Student: The target is a SnoaL-like domain-containing protein from Actinomycetes: MATFEPTSDIDKHAELYAQVLNSGDAEALNALYTEDAIAVWEPDQPLTGAARKAALAEFLTMNPVMTAKTRESYVTGDTALLFVDWTMEIDTPDGRRSDSGVGVDVVRRGADGKWRHAVDSPYSGTK

The starting binder is a nanobody: QVQLQESGGGLVQAGGSLRLSCAASGINPIGYSNAWYRQTPGKQRERIAIIKINGKIEYVDSVKGRFTISRDDAKNTMYLQMNSLIPEDTAVYYCNLLFAYGGLTPEFWGRGTQVTVSS

Modelled complex:
């Protein structure tokens, strides 16, 4: 298995996230989130803490395959706003399904100089 | 293989109580919204109670105050406590798990359990 670590290069964060998600490594994927991060996969239903981690681990059991490319990045200090074009396919009871969208994510640089999701919002840029 | 199995249905007198259980195997229900639906013949299934993925609980007005949805994470089991039952509650009850990720919404259903409330 490849060893994944957060990156200090904001322009590589989204592609790294997809690589880690595709590896199925829940611990490595959670390391790409700040501890207090929220995941907004559905409107008005943010996931935090243990629930976020549990939902992410469950998602990985669906054999996801993701691509991601940063469309736009805006950096101020230790905060970045990313617009990310992504594709995703997963196993469902009805067969393998795919979707695509534009995420609008807030990413924070920690004391170690590494960028991590603070707000994971994969559908916020989609019309 | 994912399986949802309801239990606890049956015949009960009006005013009585039942507790439905939904045991999940092959799936971790914590990552899903957990819901109970019911269906009478000739009608569409109606969602009557839900635990959303963020933990918020909602009920339809017709059961609010009488029914309580809950989840035991250690047993991977969801429950519906039904009190003050009336004949209009007669239906097949289904448990439902939905992984809510925008357009990627894997959904699982139980086989249903009959609840019959006699007057």
């Amino acid at each position: 298995m490849a060893t994944f670590e957060p990156t200090s290069d904001i322009d590589k964060h989204a592609e790294l996230y997809a690589q880690v998600l595709n590896s199925g490594d829940a611990e490595a994927l959670n390391a790409l989130y700040t501890e207090d991060a929220i995941a907004v996969w559905e409107p008005d239903q943010p996931l935090t803490g243990a629930a976020r981690k549990a939902a992410l681990a469950e998602f990985l059991t669906m054999n996801p395959v993701m691509t991601a490319k940063t469309r736009e990045s805006y950096v101020t200090g230790d905060t970045a706003l990313l617009f990310v074009d992504w594709t995703m396919e997963i196993d469902t009871p009805d067969g393998r399904r795919s979707d695509s969208g534009v995420g609008v994510d807030v990413v924070r640089r920690g004391a170690d100089g590494k960028w991590r999701h603070a707000v994971d919002s994969p559908y916020s840029g989609t019309k | 293989q994912v399986q949802l199995q309801e239990s606890g249905g049956g015949l009960v007198q009006a005013g009585g109580s039942l507790r439905l259980s939904c045991a999940a195997s092959g799936i971790n229900p914590i990552g899903y919204s957990n819901a109970w639906y019911r269906q009478t013949p000739g009608k569409q299934r109606e969602r009557i109670a839900i635990i959303k993925i963020n933990g918020k609980i909602e009920y339809v007005d017709s059961v609010k105050g009488r029914f309580t949805i809950s989840r035991d994470d250690a047993k991977n089991t969801m429950y519906l406590q039904m009190n003050s039952l009336i004949p209009e509650d007669t239906a097949v009850y289904y448990c439902n798990l939905l992984f809510a990720y925008g357009g990627l919404t894997p959904e699982f259903w139980g086989r249903g359990t009959q609840v019959t409330v006699s007057s």

With each chain numbered sequentially, how does it sit?

Tutor: All structures and outcomes here are computed, not measured. CDR3 supplies most contacts: F99 and Y101 lie against the target's W41 and F59, G102 pairs backbones with target W41, and L104 rests on target M88, I90 and R97 to D99. In CDR1, N28 and Y32 hydrogen-bond to the target's helical E58, while CDR2 meets the target loop around Q45. Each step mutates the parent, the best binder so far.

Student: What comes of I to N at position 53 with Y to V at position 101?

Tutor: Computed binding holds level, and the parent stays. N53 lets go of target Q45. V101 loses target F59 and P122 but keeps W41 and Y123 and forms backbone hydrogen bonds, which may compensate.

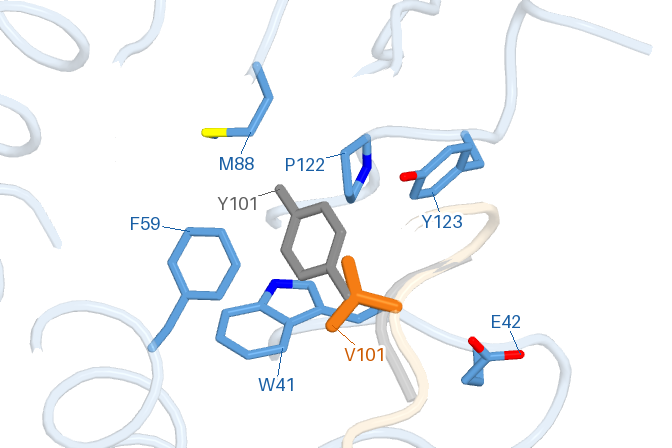
Y to V at position 101 beside target W41, F59 and Y123, with the old side chain gray, the new orange and the target blue. Dashes in these pictures mark polar contacts in a single prediction; only those that persist from model to model count as bonds in the text.

Student: And P to A at position 106?

Tutor: The predicted effect is positive, making this the parent. Alanine keeps target M62 and T92 and gives up I90, while binder Y101 now reaches target W86 and M88. Removing proline's rigid ring may let CDR3 settle differently.

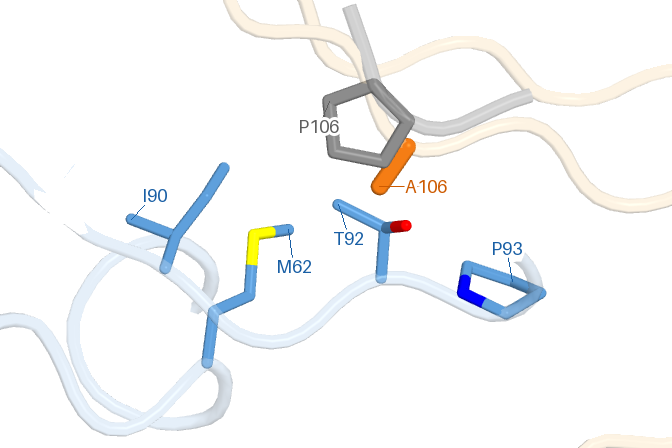
P to A at position 106, with target M62, I90 and T92.

Student: N to Y at position 54, plus F to L at position 99?

Tutor: The pair is inferior by the score and is dropped. Y54 loses a hydrogen bond to the target's D44 backbone, and L99, smaller than phenylalanine, no longer reaches target M62. Either could be responsible.

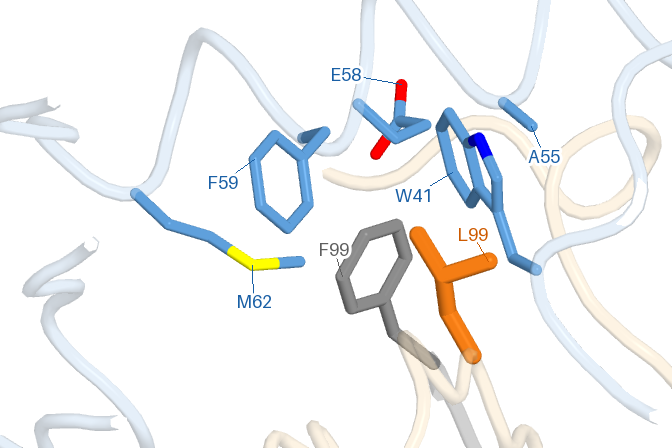
F to L at position 99, near target W41, F59 and M62.

Student: What about N to D at position 54 alone?

Tutor: The prediction hardly moves, so the parent stands. Aspartate also loses the bond to target D44, while lying against Q45 and P46. That bond seems dispensable.

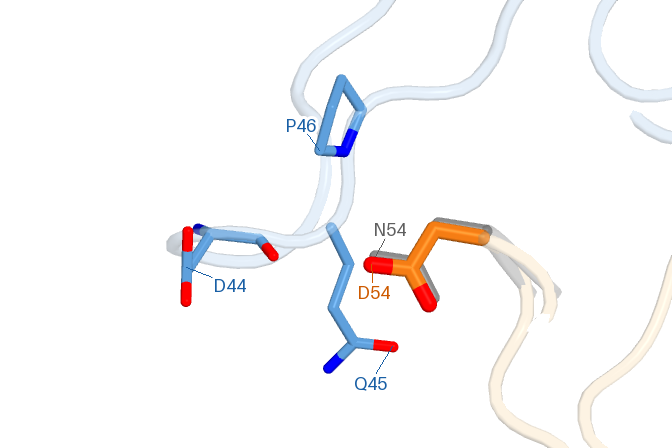
N to D at position 54, with target D44, Q45 and P46.

Student: I to L at position 27 and Y to I at position 32?

Tutor: Computed binding goes down, and neither is kept. L27 gains contact with target E58, but I32 lacks tyrosine's length and hydroxyl, losing the hydrogen bond to E58 and the packing against E58 and M62.

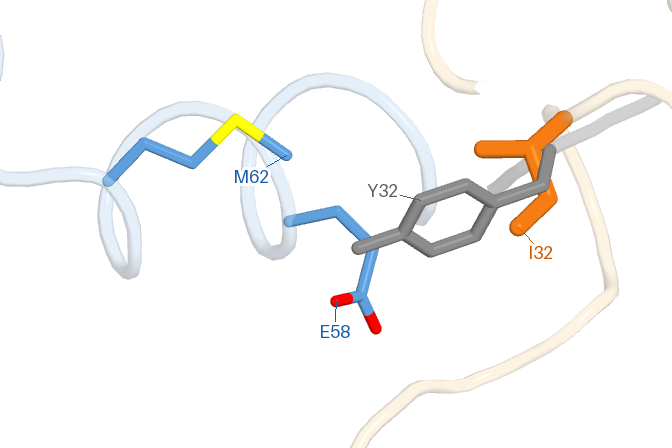
Y to I at position 32, near target E58 and M62.

Student: Suppose we take Y to L at position 101 and G to L at position 103.

Tutor: That is predicted to diminish binding. L103 engages target D99, but L101 gives up target W86, M88 and P122, and binder G102 loses its backbone pairing with W41. The loop may be seated less well.

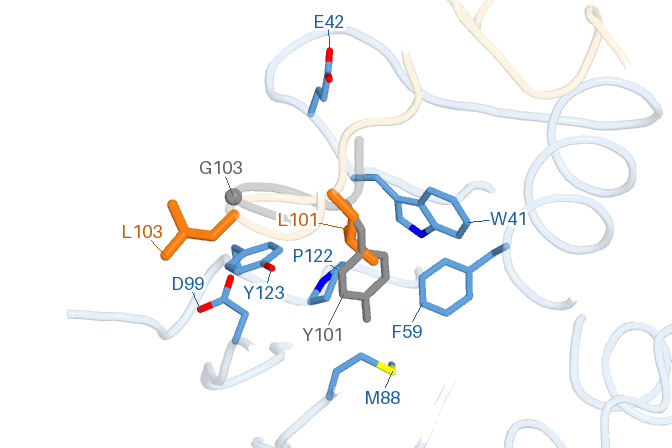
Y to L at position 101 and G to L at position 103, amid target W41, F59, D99 and Y123.

Student: I to P at position 53 with Y to P at position 101?

Tutor: The predicted effect is strongly negative. P53 only grazes the target's Q45 loop, P101 keeps just W41 of tyrosine's packing partners, and G102's backbone pairing disappears. Proline restricts the backbone and cannot cover the same surface, a plausible double cost.

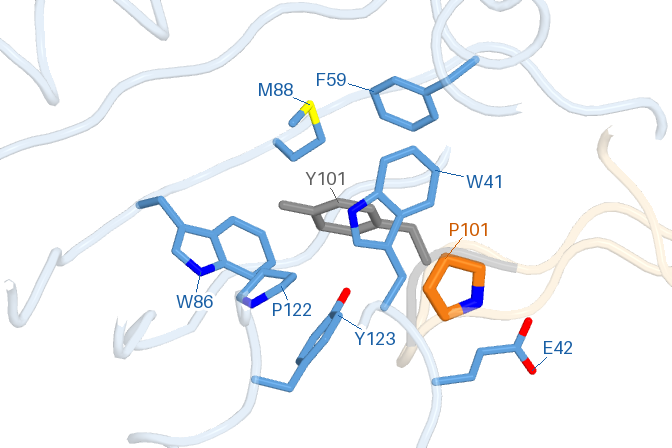
Y to P at position 101, with target W41, F59, W86 and Y123.

Student: Y to I at position 32, now with A to K at position 100?

Tutor: By the score, this is inferior to the parent. K100 lies against target E42, as alanine does, with no salt bridge evident despite the opposite charges. I32 again fails to bond to target E58.

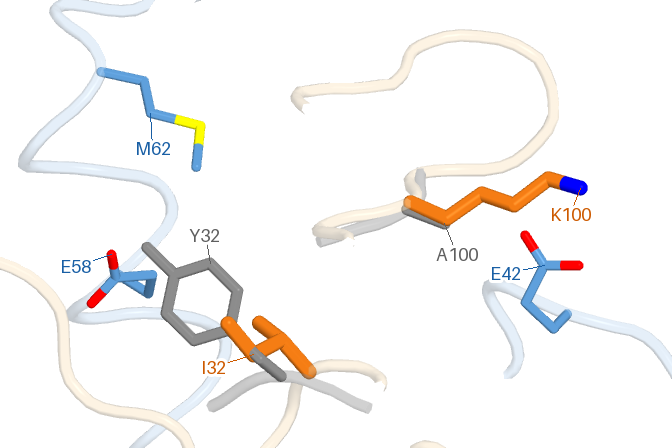
Y to I at position 32 and A to K at position 100, near target E42, E58 and M62.

Student: L to I at position 104, and E to G at position 107?

Tutor: Computed binding falls sharply, and the complex cannot be placed reliably. The parent's L104 lies across the target's strands, while E107 just brushes target P93. Isoleucine's branching might fit poorly, or glycine might loosen the loop, but there are no trustworthy new contacts to decide.

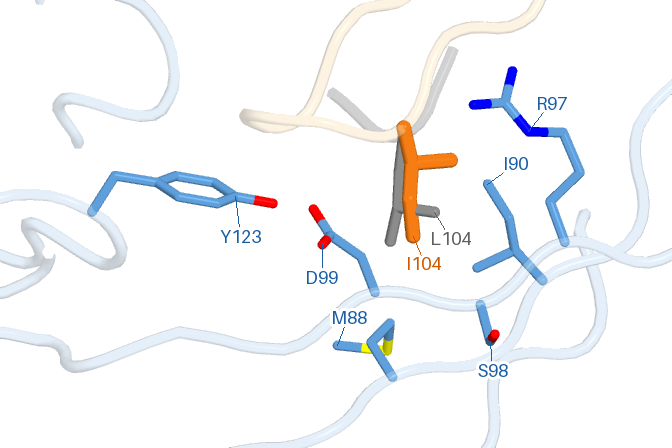
L to I at position 104, with target M88, I90 and R97 to D99.

Student: I to M at position 30 with G to V at position 31?

Tutor: The predicted effect is neutral, so neither carries forward. M30 leaves target A54, while V31 settles against A54, A55 and E58. It looks like an even trade along that helix.

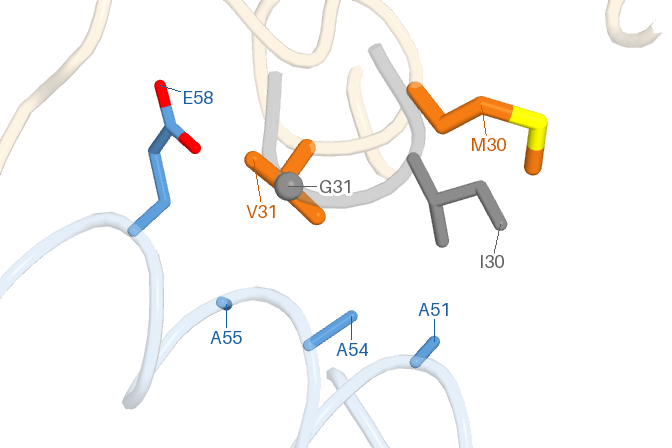
I to M at position 30 and G to V at position 31, beside target A54, A55 and E58.

Student: And I to N at position 30 with Y to H at position 32?

Tutor: These are predicted to diminish binding greatly, with no dependable arrangement of the complex. Replacing the residues that meet target A54, E58 and M62 may unseat CDR1, though that remains a guess.

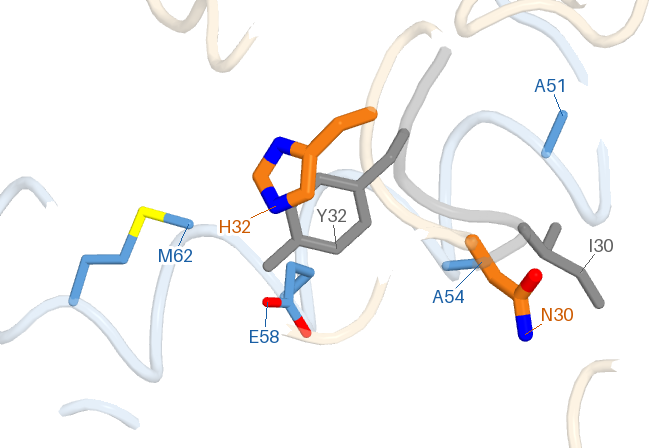
I to N at position 30 and Y to H at position 32, with target A54, E58 and M62.

Student: I to P at position 53, paired with G to R at position 102?

Tutor: Computed binding goes down. P53 again makes only glancing contact. R102 reaches target P43 and Y123, but the backbone pairing with W41 is lost, and binder Y101 parts from target M88 and Y123. This spot may need glycine's compactness.

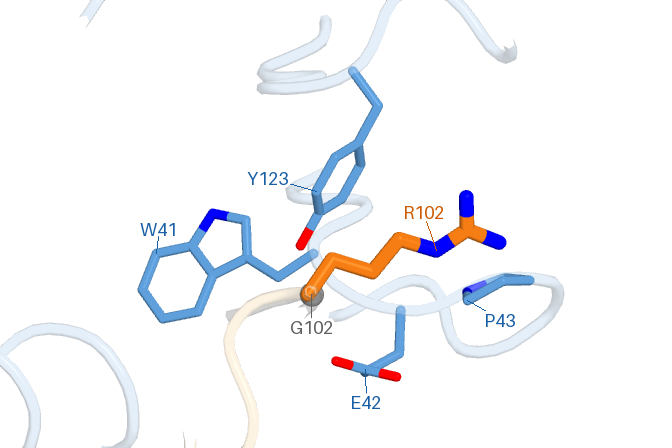
G to R at position 102, among target W41, E42, P43 and Y123.

Student: A to G at position 100 and Y to F at position 101?

Tutor: The predicted effect is negative. Without a side chain, G100 scarcely meets target E42, and F101 keeps most of tyrosine's partners but loses target M88. The missing methyl, the missing hydroxyl or both could matter.

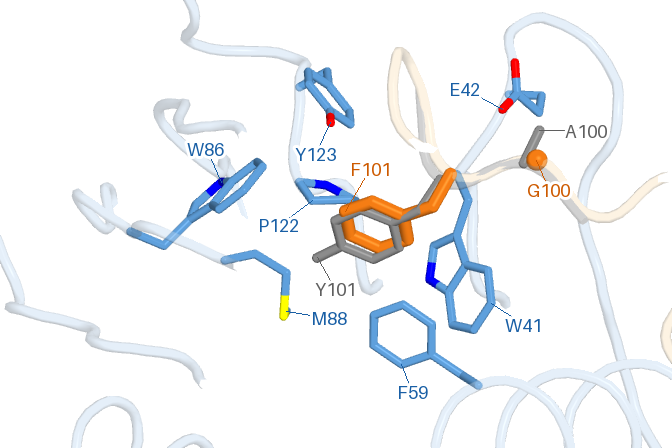
A to G at position 100 and Y to F at position 101, near target W41, E42 and M88.

Student: K to Y at position 56?

Tutor: The score is essentially unchanged, and lysine stays. Neither side chain makes lasting contact with the target, which probably explains the indifference.

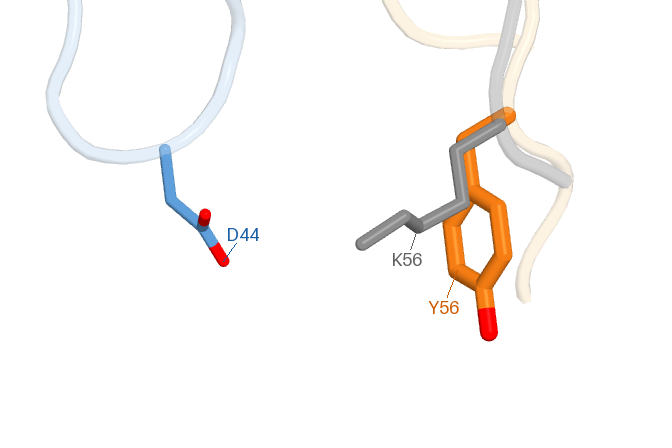
K to Y at position 56, with target D44.

Student: N to I at position 54, together with G to E at position 103?

Tutor: This design is superior by the score and becomes the parent. I54 stays against target Q45 without the bond to D44, and E103, like glycine, only skims target D99 and Y123. The contacts do not explain the gain.

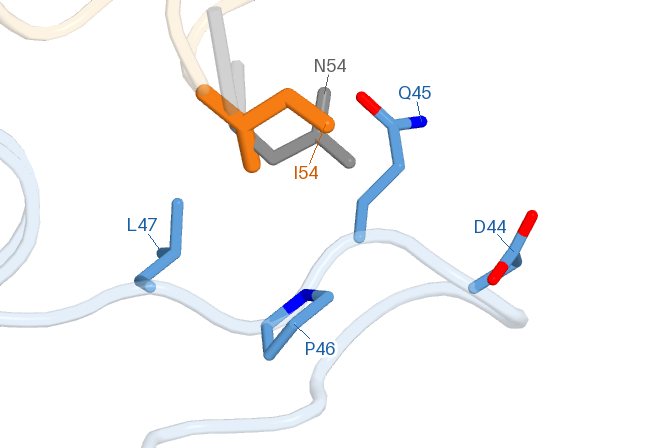
N to I at position 54, beside target D44, Q45 and P46.

Student: What does Y to F at position 32 do?

Tutor: It is predicted to diminish binding, so tyrosine stays. The ring still rests on target E58 and M62, but its hydrogen bond to E58 is gone, even as binder N28 gains a backbone bond there. This lone mutation points to the hydroxyl's value.

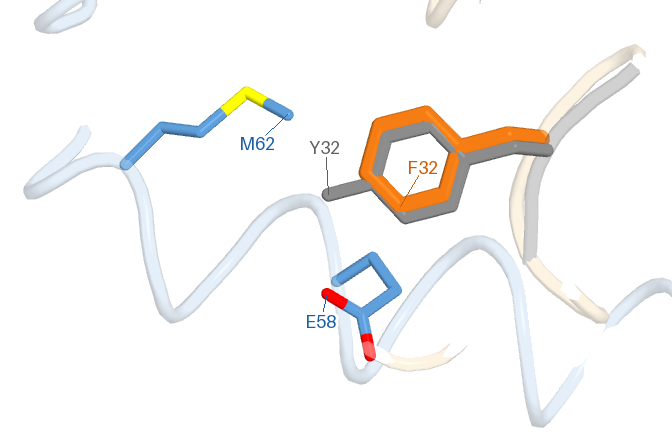
Y to F at position 32, with target E58 and M62.

Student: S to N at position 33 and A to V at position 100?

Tutor: Computed binding goes up, and both are kept. Where serine has no steady contact, the longer N33 hydrogen-bonds to target E42. V100 keeps the packing on E42, and binder E103 now rests on target Y123 and bonds to it through the backbone. Neither mutation can take sole credit.

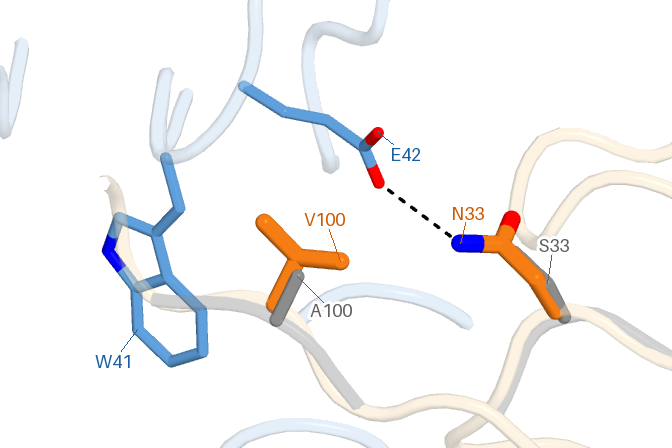
S to N at position 33 and A to V at position 100, near target W41 and E42.

Student: Which design comes out best overall?

Tutor: That one, with a confidently modelled interface and a score far superior to the start. It carries N33, I54, V100, E103 and A106: QVQLQESGGGLVQAGGSLRLSCAASGINPIGYNNAWYRQTPGKQRERIAIIKIIGKIEYVDSVKGRFTISRDDAKNTMYLQMNSLIPEDTAVYYCNLLFVYGELTAEFWGRGTQVTVSS

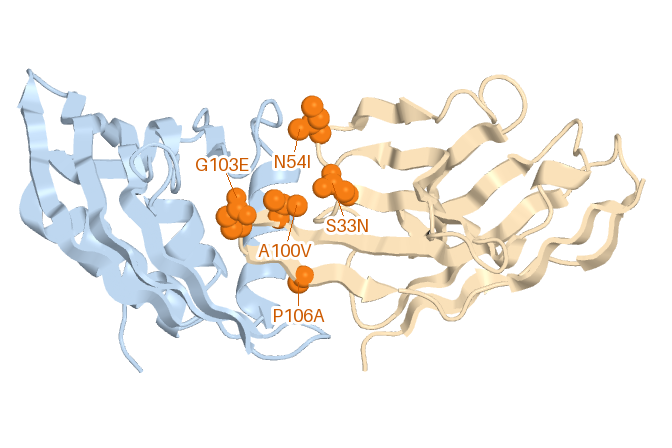
The final complex, target pale blue and binder pale orange, with side chains that differ from the start as orange spheres.

Student: So what does this target want from a binder?

Tutor: The predictions favor a hydrophobic CDR3 core, with F99 and Y101 against the target's W41 and F59, L104 across its strands, and alanine over proline at 106. Valine at 101 is tolerated in one pairing, so a ring may not be essential. Glycine at 102 preserves the backbone pairing with target W41.

Around that core, they favor hydrogen-bond donors facing the target's acidic residues: Y32 for E58, and N33, accompanied by V100, for E42. I54 and E103 are favored as a pair. Avoid removing the hydroxyl at 32 and, on the less certain evidence of paired mutations, proline at 53 or 101, bulk at 102, and changing 104 and 107 together.